# Tuning a helical minibinder against an ArsR family regulator

Target, an ArsR family transcriptional regulator from Bacillota: MDERLCSMEAEFFKALAHPTRVRILKHLKEGEKCVCEFTEDLDIEQSNMSQHLAILRKQNIVGCRKEGLKVIYKVNYPQIYEILNLVEDILVSQVNETLSLLNKRNKGKGGE

Starting binder, 64 residues forming two helices: SNLTPAIFAQTARIVRNLESALSQARRLRAQADPGDTDYRAAIEALISRIEDALRYLYALLASN

Computed backbone of the complex, before any changes:
């Protein structure tokens, strides 16, 4: 039971684990967009973009609908942005922690 | 795109934080003992990491 839940959670995180997919999600933060907007705005070849959207859709992170000739994508769970914000905070903290350690080593050398 | 002021603001905040970190890392590089190769390598790795992140974020801001 616990192994099944961990596996489901791992598959969810795998869907997020690509720079292009993170860029797609950030681009959708302000609203729904069609595939044409993705290729133009993100400068990504359309077949490559479609593969990434399919990965996000398989985990239901994004949904889509047809609107005339356009396929419109949206984020199904706004909580995904809380996750991305926490990851960004951790990354900035790691940079600042490394700076602090390097600064202490420099001051220790300067002090004697 | 015409509809992303919140994305620009969040990206700009991250850029400002990383620019400050980069300035601090570069000051440490300038102060580093030329003979302390491990310390200098760690500083260069951090600078490279920050520069790569900023390059991407600047490109993202410019495309919108």
């Amino acid at each position: 039971m616990d192994e099944r839940l961990c596996s489901m959670e791992a598959e969810f995180f795998k869907a997020l684990a690509h720079p292009t997919r993170v860029r797609i999600l950030k681009h959708l933060k302000e609203g729904e967009k069609c595939v044409c907007e993705f290729t133009e705005d993100l400068d990504i070849e359309q077949s490559n973009m479609s593969q990434h959207l399919a990965i996000l859709r398989k985990q239901n992170i994004v949904g889509c609908r047809k609107e005339g000739l356009k396929v419109i994508y949206k984020v199904n769970y706004p909580q995904i942005y809380e996750i991305l914000n926490l990851v960004e905070d951790i990354l900035v903290s790691q940079v600042n922690e490394t700076l602090s350690l390097l600064n202490k080593r420099n001051k220790g050398k300067g002090g004697e | 795109s015409n509809l992303t002021p919140a994305i620009f603001a969040q990206t700009a905040r991250i850029v400002r934080n990383l620019e400050s970190a980069l300035s601090q890392a570069r000051r440490l590089r300038a102060q580093a003992d030329p003979g302390d190769t491990d310390y200098r390598a760690a500083i260069e790795a951090l600078i490279s990491r920050i520069e790569d992140a900023l390059r991407y974020l600047y490109a993202l801001l410019a495309s919108n």

The site lies mostly along one target helix. Asn85, Glu88 and Asp89 form a polar, acidic end, Leu91, Val92, Val95, Leu99 and Leu102 make a hydrophobic stripe, and Asn103, Arg105 and Asn106 follow. Another target helix contributes Lys26, Lys29 and Glu30.

All structures here are computer models, and the binding effects are predicted from them, not measured. Each candidate makes swaps in the parent, meaning the best binder so far.

## 1. Ser1Asn

Ser1, at the binder's N-terminus, only grazes target Asp41. With asparagine the prediction is about level, so the parent stays. Asn1 brushes target Lys29, Glu30 and Gly31, probably too lightly to matter.

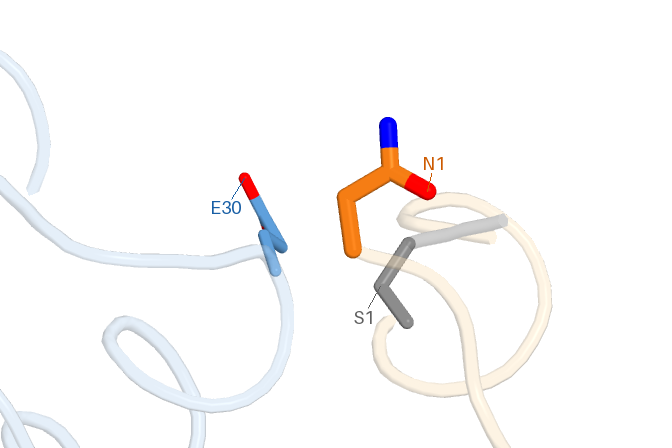
Overlay of Ser1Asn near target Glu30, with the old side chain gray, the new one orange and target residues blue. Throughout, dashed lines are the polar contacts of just the one model drawn; the text goes by what most predictions agree on, which may be fewer bonds.

## 2. Leu28Phe

Leu28, on binder helix 1, nestles against target Leu102, Asn103 and Asn106. This candidate comes out behind in the prediction. It has no reliable pose to inspect, but the ring may be too bulky here.

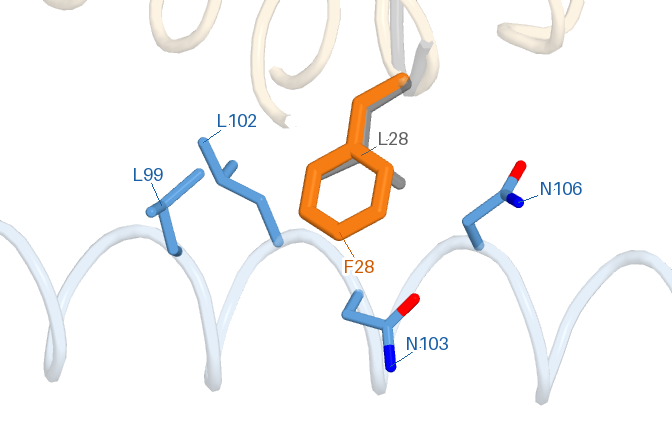
Overlay of Leu28Phe beside target Leu99, Leu102, Asn103 and Asn106.

## 3. Arg49Asn

From helix 2, Arg49 hydrogen-bonds to target Gln94. Predicted binding hardly moves, and the parent is retained. Asn49 makes no lasting contact, while binder Leu60 picks up target Lys26. The lost bond seems either minor or compensated.

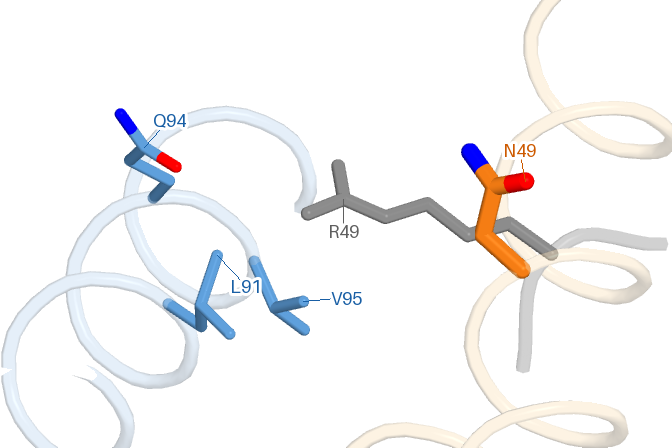
Arg49Asn near target Leu91, Gln94 and Val95.

## 4. Gln10Leu, Leu28Met and Tyr39Ser

Gln10, on helix 1, hydrogen-bonds to target Asn85 and Glu88. Leu28 and helix 2's Tyr39 both lean on target Leu102 and Asn106, and the tyrosine also meets Arg105 and bonds to Leu102's backbone.

The combination is expected to be a weaker binder and cannot be placed with confidence. Losing the tyrosine's contacts is one plausible cause, though no swap is isolated.

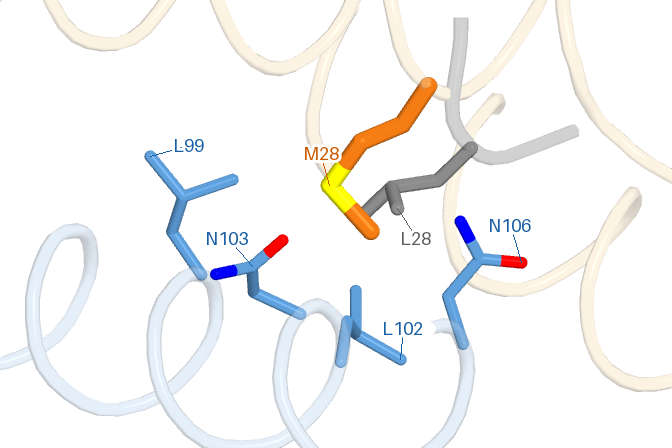
Leu28Met with target Leu99, Leu102, Asn103 and Asn106.

## 5. Ser1Thr, Leu46Phe and Tyr56Leu

Leu46, on helix 2, sits against target Val95, Thr98 and Leu99, whereas Ser1 and Tyr56 merely skim target Asp41 and Arg23, respectively. In the prediction, this trio falls behind. Its pose is uncertain, so crowding of the stripe by Phe46 is only a guess.

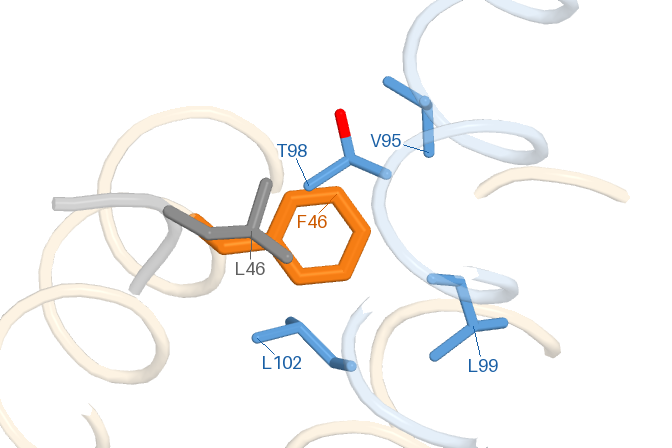
Leu46Phe facing target Val95, Thr98, Leu99 and Leu102.

## 6. Ile14Arg

Ile14, on helix 1, rests against target Glu88. The arginine version comes out ahead in the prediction and becomes the parent.

Arg14 forms salt bridges with target Glu88 and Asp89, hydrogen-bonds to the Asn85 backbone, and lies along Glu88 and Val92. It likely suits this boundary because its aliphatic stem still packs while its positive tip pairs with the acids.

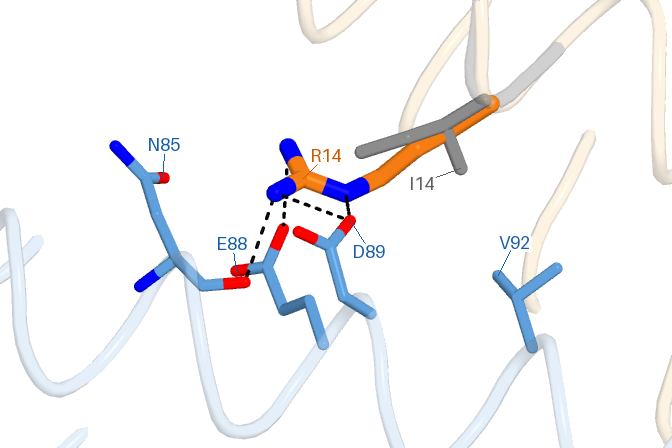
Overlay of Ile14Arg among target Asn85, Glu88, Asp89 and Val92.

## 7. Leu28Ser, Asp36Tyr and Arg49Leu

Leu28 covers the target's Leu102 patch, loop residue Asp36 pairs with target Arg105, and Arg49 now only skirts the stripe. The candidate is expected to be a much weaker binder. No trustworthy pose emerges. Serine would plausibly give up leucine's packing, but the other swaps may share the blame.

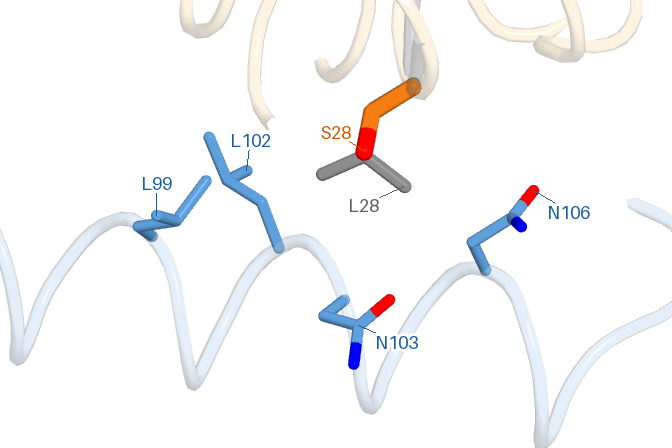
Overlay of Leu28Ser beside target Leu99, Leu102, Asn103 and Asn106.

## 8. Leu57Tyr

Leu57, late in helix 2, has no consistent target partner. The prediction puts tyrosine ahead, and it is carried forward.

Tyr57 both lies against target Glu88 and hydrogen-bonds to it, suggesting that added reach and a polar tip pay off. Elsewhere, binder Arg49 gains a bond to the target's Leu91 backbone, and Arg14 loses its packing with target Val92.

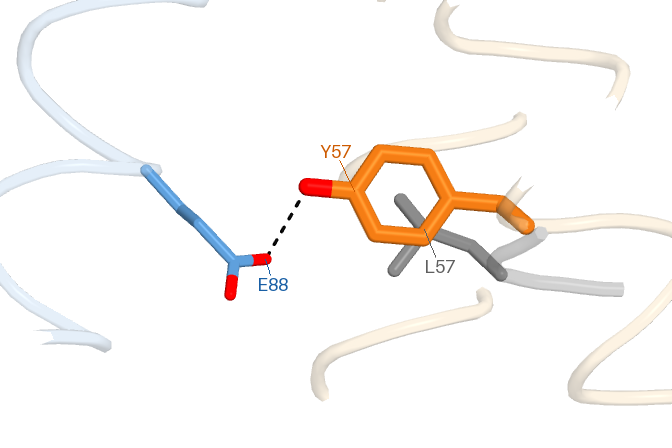
Leu57Tyr next to target Glu88.

## 9. Gln10Ser

In this parent, Gln10 makes only glancing contact with target Asn85. Expected binding is about unchanged, so glutamine stays. Ser10 does hydrogen-bond to Asn85, but binder Tyr56 loses a bond to target Lys26, perhaps an even trade.

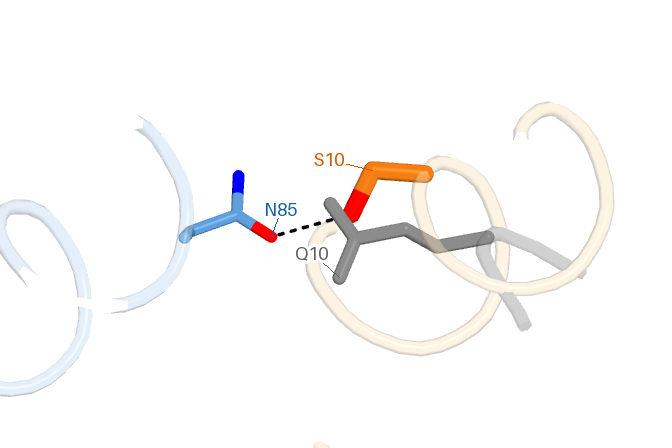
Gln10Ser next to target Asn85.

## 10. Tyr57His

Tyr57 offers target Glu88 both packing and a hydrogen bond. Histidine is expected to make a weaker binder. It keeps the bond but loses the packing, which suggests the larger ring matters. Binder Leu18 also slips off target Val95, although Arg14 regains target Val92.

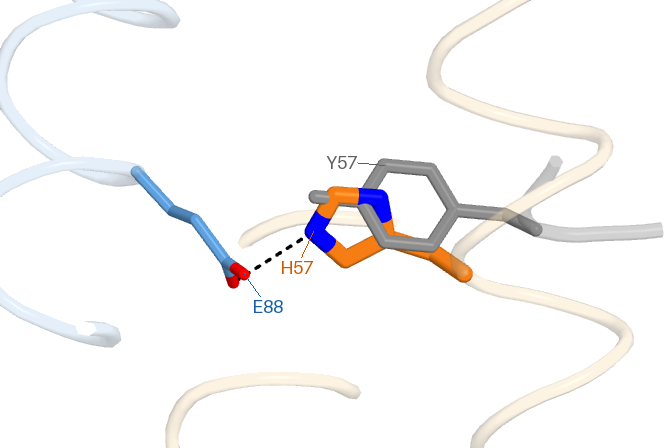
Tyr57His beside target Glu88.

## 11. Arg16Asp

Arg16, on helix 1, makes no sustained contact with the target. Reversing its charge leaves the prediction level and the parent in place. Asp16 finds no partner either, presumably because this position lies outside the interface.

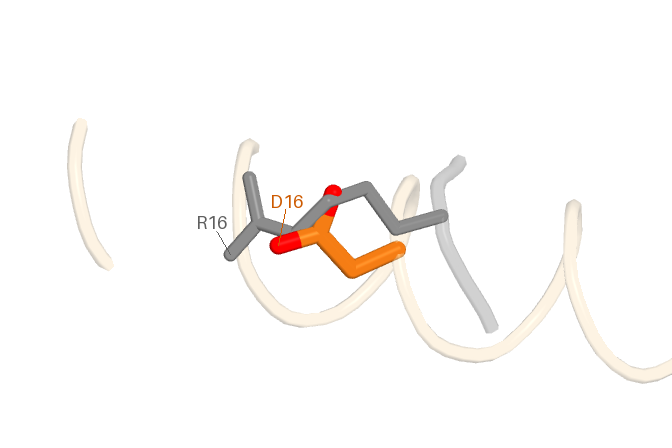
Arg16Asp, with no target residue near enough to draw.

## 12. Ile7Glu, Asp38Arg and Ala53Met

Ile7, on helix 1, just reaches target Lys29, while Asp38 and Ala53 on helix 2 lack stable contacts. Together the swaps come out ahead in the prediction, and all three enter the parent.

Glu7 forms a salt bridge with target Lys29, and Met53 settles onto target Leu91 and Val92. Arg38 stays unengaged, and binder Arg49 loses its hold on target Leu91 and Val95. Charge pairing and fuller hydrophobic coverage could both help, but their shares cannot be separated.

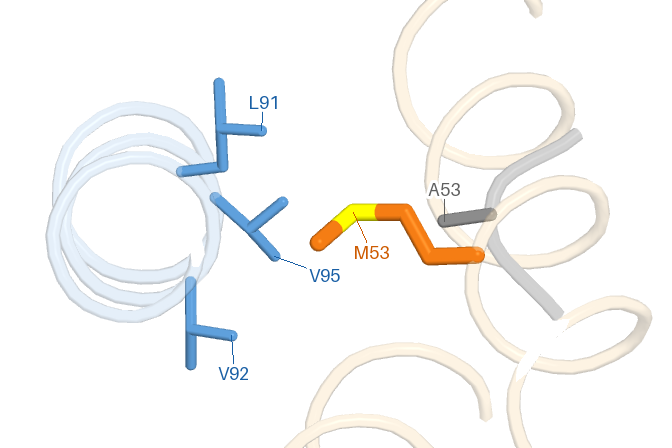
Ala53Met facing target Leu91, Val92 and Val95.

## 13. Gly35Asp

Gly35 lies in the loop between the binder's helices, with no regular target contact. The prediction is roughly a tie, and glycine remains. Asp35 is equally unengaged, which probably explains it.

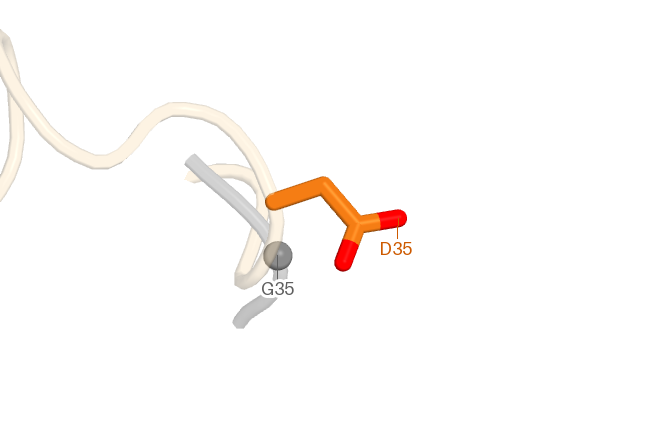
Gly35Asp, with no target residue within drawing range.

## 14. Asp36Thr

Next door, Asp36 holds its salt bridge to target Arg105. This candidate is expected to bind about as well as the parent, which stays. Thr36 loses the bridge and adds nothing, so that pair seems to contribute little, as is common for solvent-exposed charges.

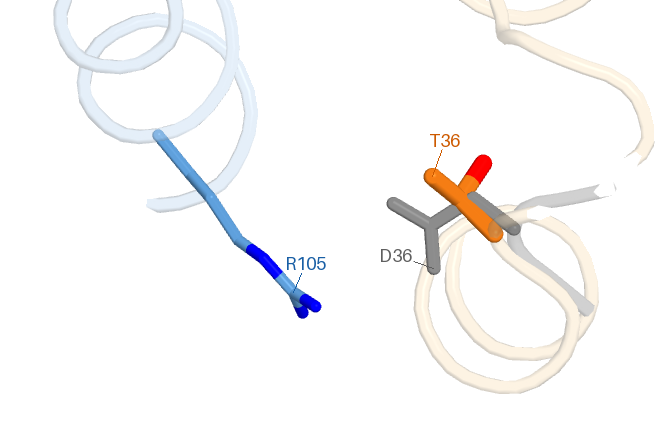
Asp36Thr near target Arg105.

## 15. Arg49Met, Ile50Met and Tyr57Ala

Along helix 2, Arg49 brushes target Val95 and Thr98, Ile50 presses on Val95, and Tyr57 engages target Glu88. The set comes out behind in the prediction. Both methionines contact Val95, but Ala57 loses Glu88, and binder Arg14 drops a bond to target Asn85. Those losses may outweigh any added packing.

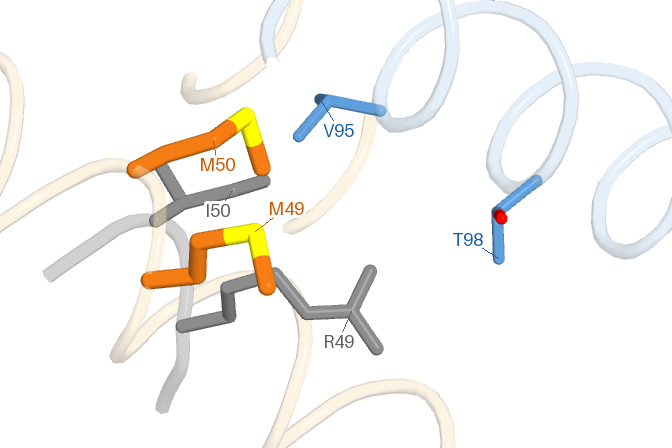
Arg49Met and Ile50Met near target Val95 and Thr98.

## 16. Gln24Phe

Gln24, on helix 1, lies over target Leu99. Phenylalanine makes little predicted difference and is not adopted. Its ring keeps Leu99 and extends to target Asn103, and the contacts do not explain why this earns nothing.

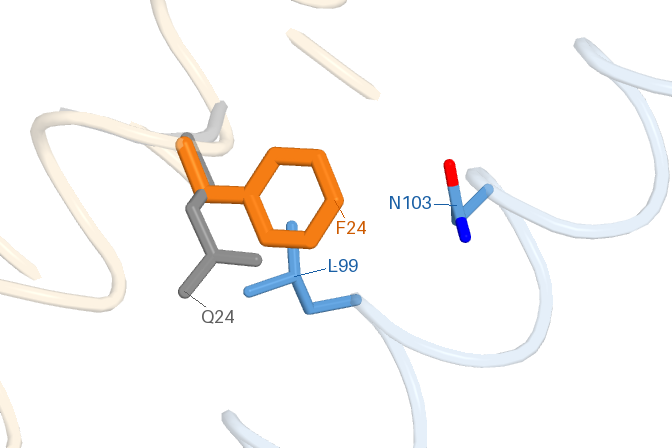
Gln24Phe with target Leu99 and Asn103.

## 17. Ala25Val, Ile50Val and Tyr57Ser

Ala25, on helix 1, lightly touches target Leu99, while Ile50 and Tyr57 meet target Val95 and Glu88, respectively. A weaker binder is expected from these swaps. Val25 remains marginal and Val50 keeps its partner, but Ser57 has none. Losing tyrosine is the likeliest cause, in line with Tyr57His, though it is not isolated here.

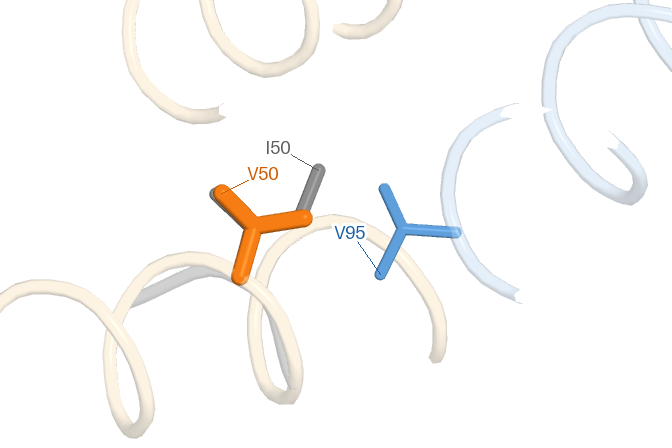
Ile50Val facing target Val95.

## 18. Asn17Tyr

Midway along helix 1, Asn17 hydrogen-bonds to target Asn96. The candidate finishes about even in the prediction, leaving the parent unchanged. Tyr17 keeps the bond and adds packing against target Val92 and Asn96, but the smaller polar residue apparently suffices.

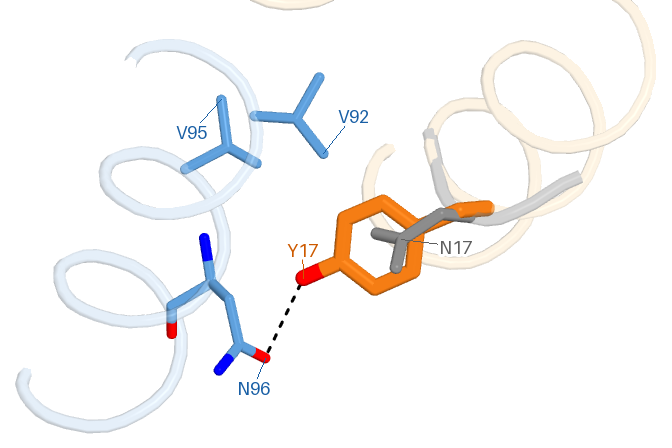
Asn17Tyr among target Val92, Val95 and Asn96.

## 19. Ala21Met

Ala21, one turn further on, sits at the edge of contact with target Val95, Asn96 and Leu99. Predicted binding is much the same, so alanine stays. Met21 packs against all three, but binder Asn17 loses its bond to Asn96 and binder Leu18 leaves Val95. The extra bulk may simply displace its neighbours.

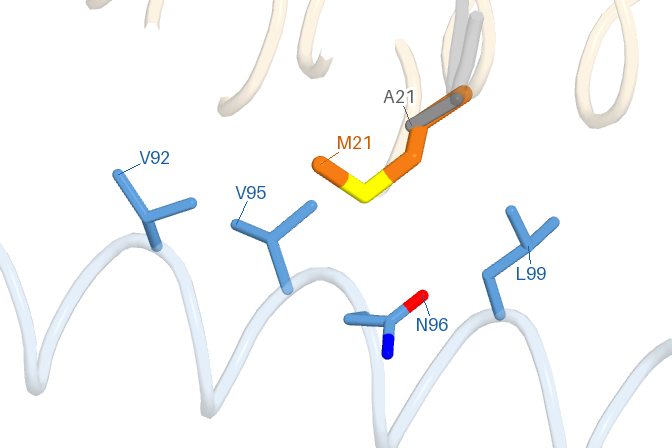
Ala21Met facing target Val92, Val95, Asn96 and Leu99.

## What this target wants

Candidate 12 is the best overall and comes out far ahead of the start in the prediction, with a confidently modelled interface. It carries Ile7Glu, Ile14Arg, Asp38Arg, Ala53Met and Leu57Tyr.

Its sequence: SNLTPAEFAQTARRVRNLESALSQARRLRAQADPGDTRYRAAIEALISRIEDMLRYYYALLASN

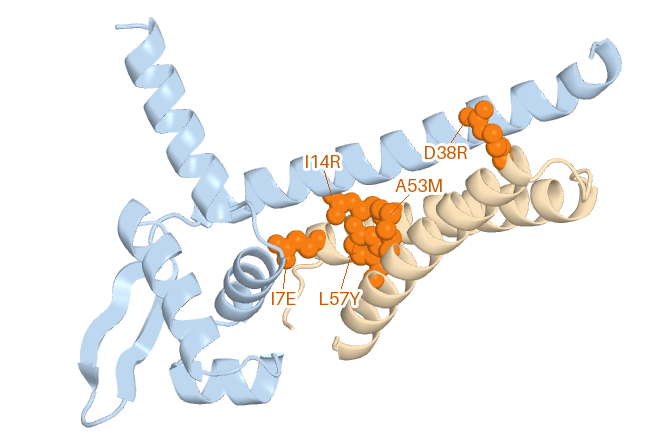
The final complex, with the target pale blue, the binder pale orange and side chains that differ from the start as orange spheres.

The predictions most clearly favor long, polar-tipped side chains at the target's acidic end: binder Arg14 pairing with Glu88 and Asp89, and binder Tyr57 giving Glu88 both a ring and a hydrogen bond. They also favor an acid at binder position 7 facing target Lys29 and methionine at 53 on the stripe, although these appear only in combination.

Binder Leu18, Leu46 and Ile50 supply aliphatic packing around target Val95, while binder Leu28 and Tyr39 cover target Leu102. The predictions favor keeping this arrangement. Avoid phenylalanine at 28 and smaller residues at 57, and treat 39 and 46 cautiously, since they change only within losing combinations. Added bulk at 17, 21 or 24, and single swaps at the N-terminus or in the connecting loop, bring no predicted benefit.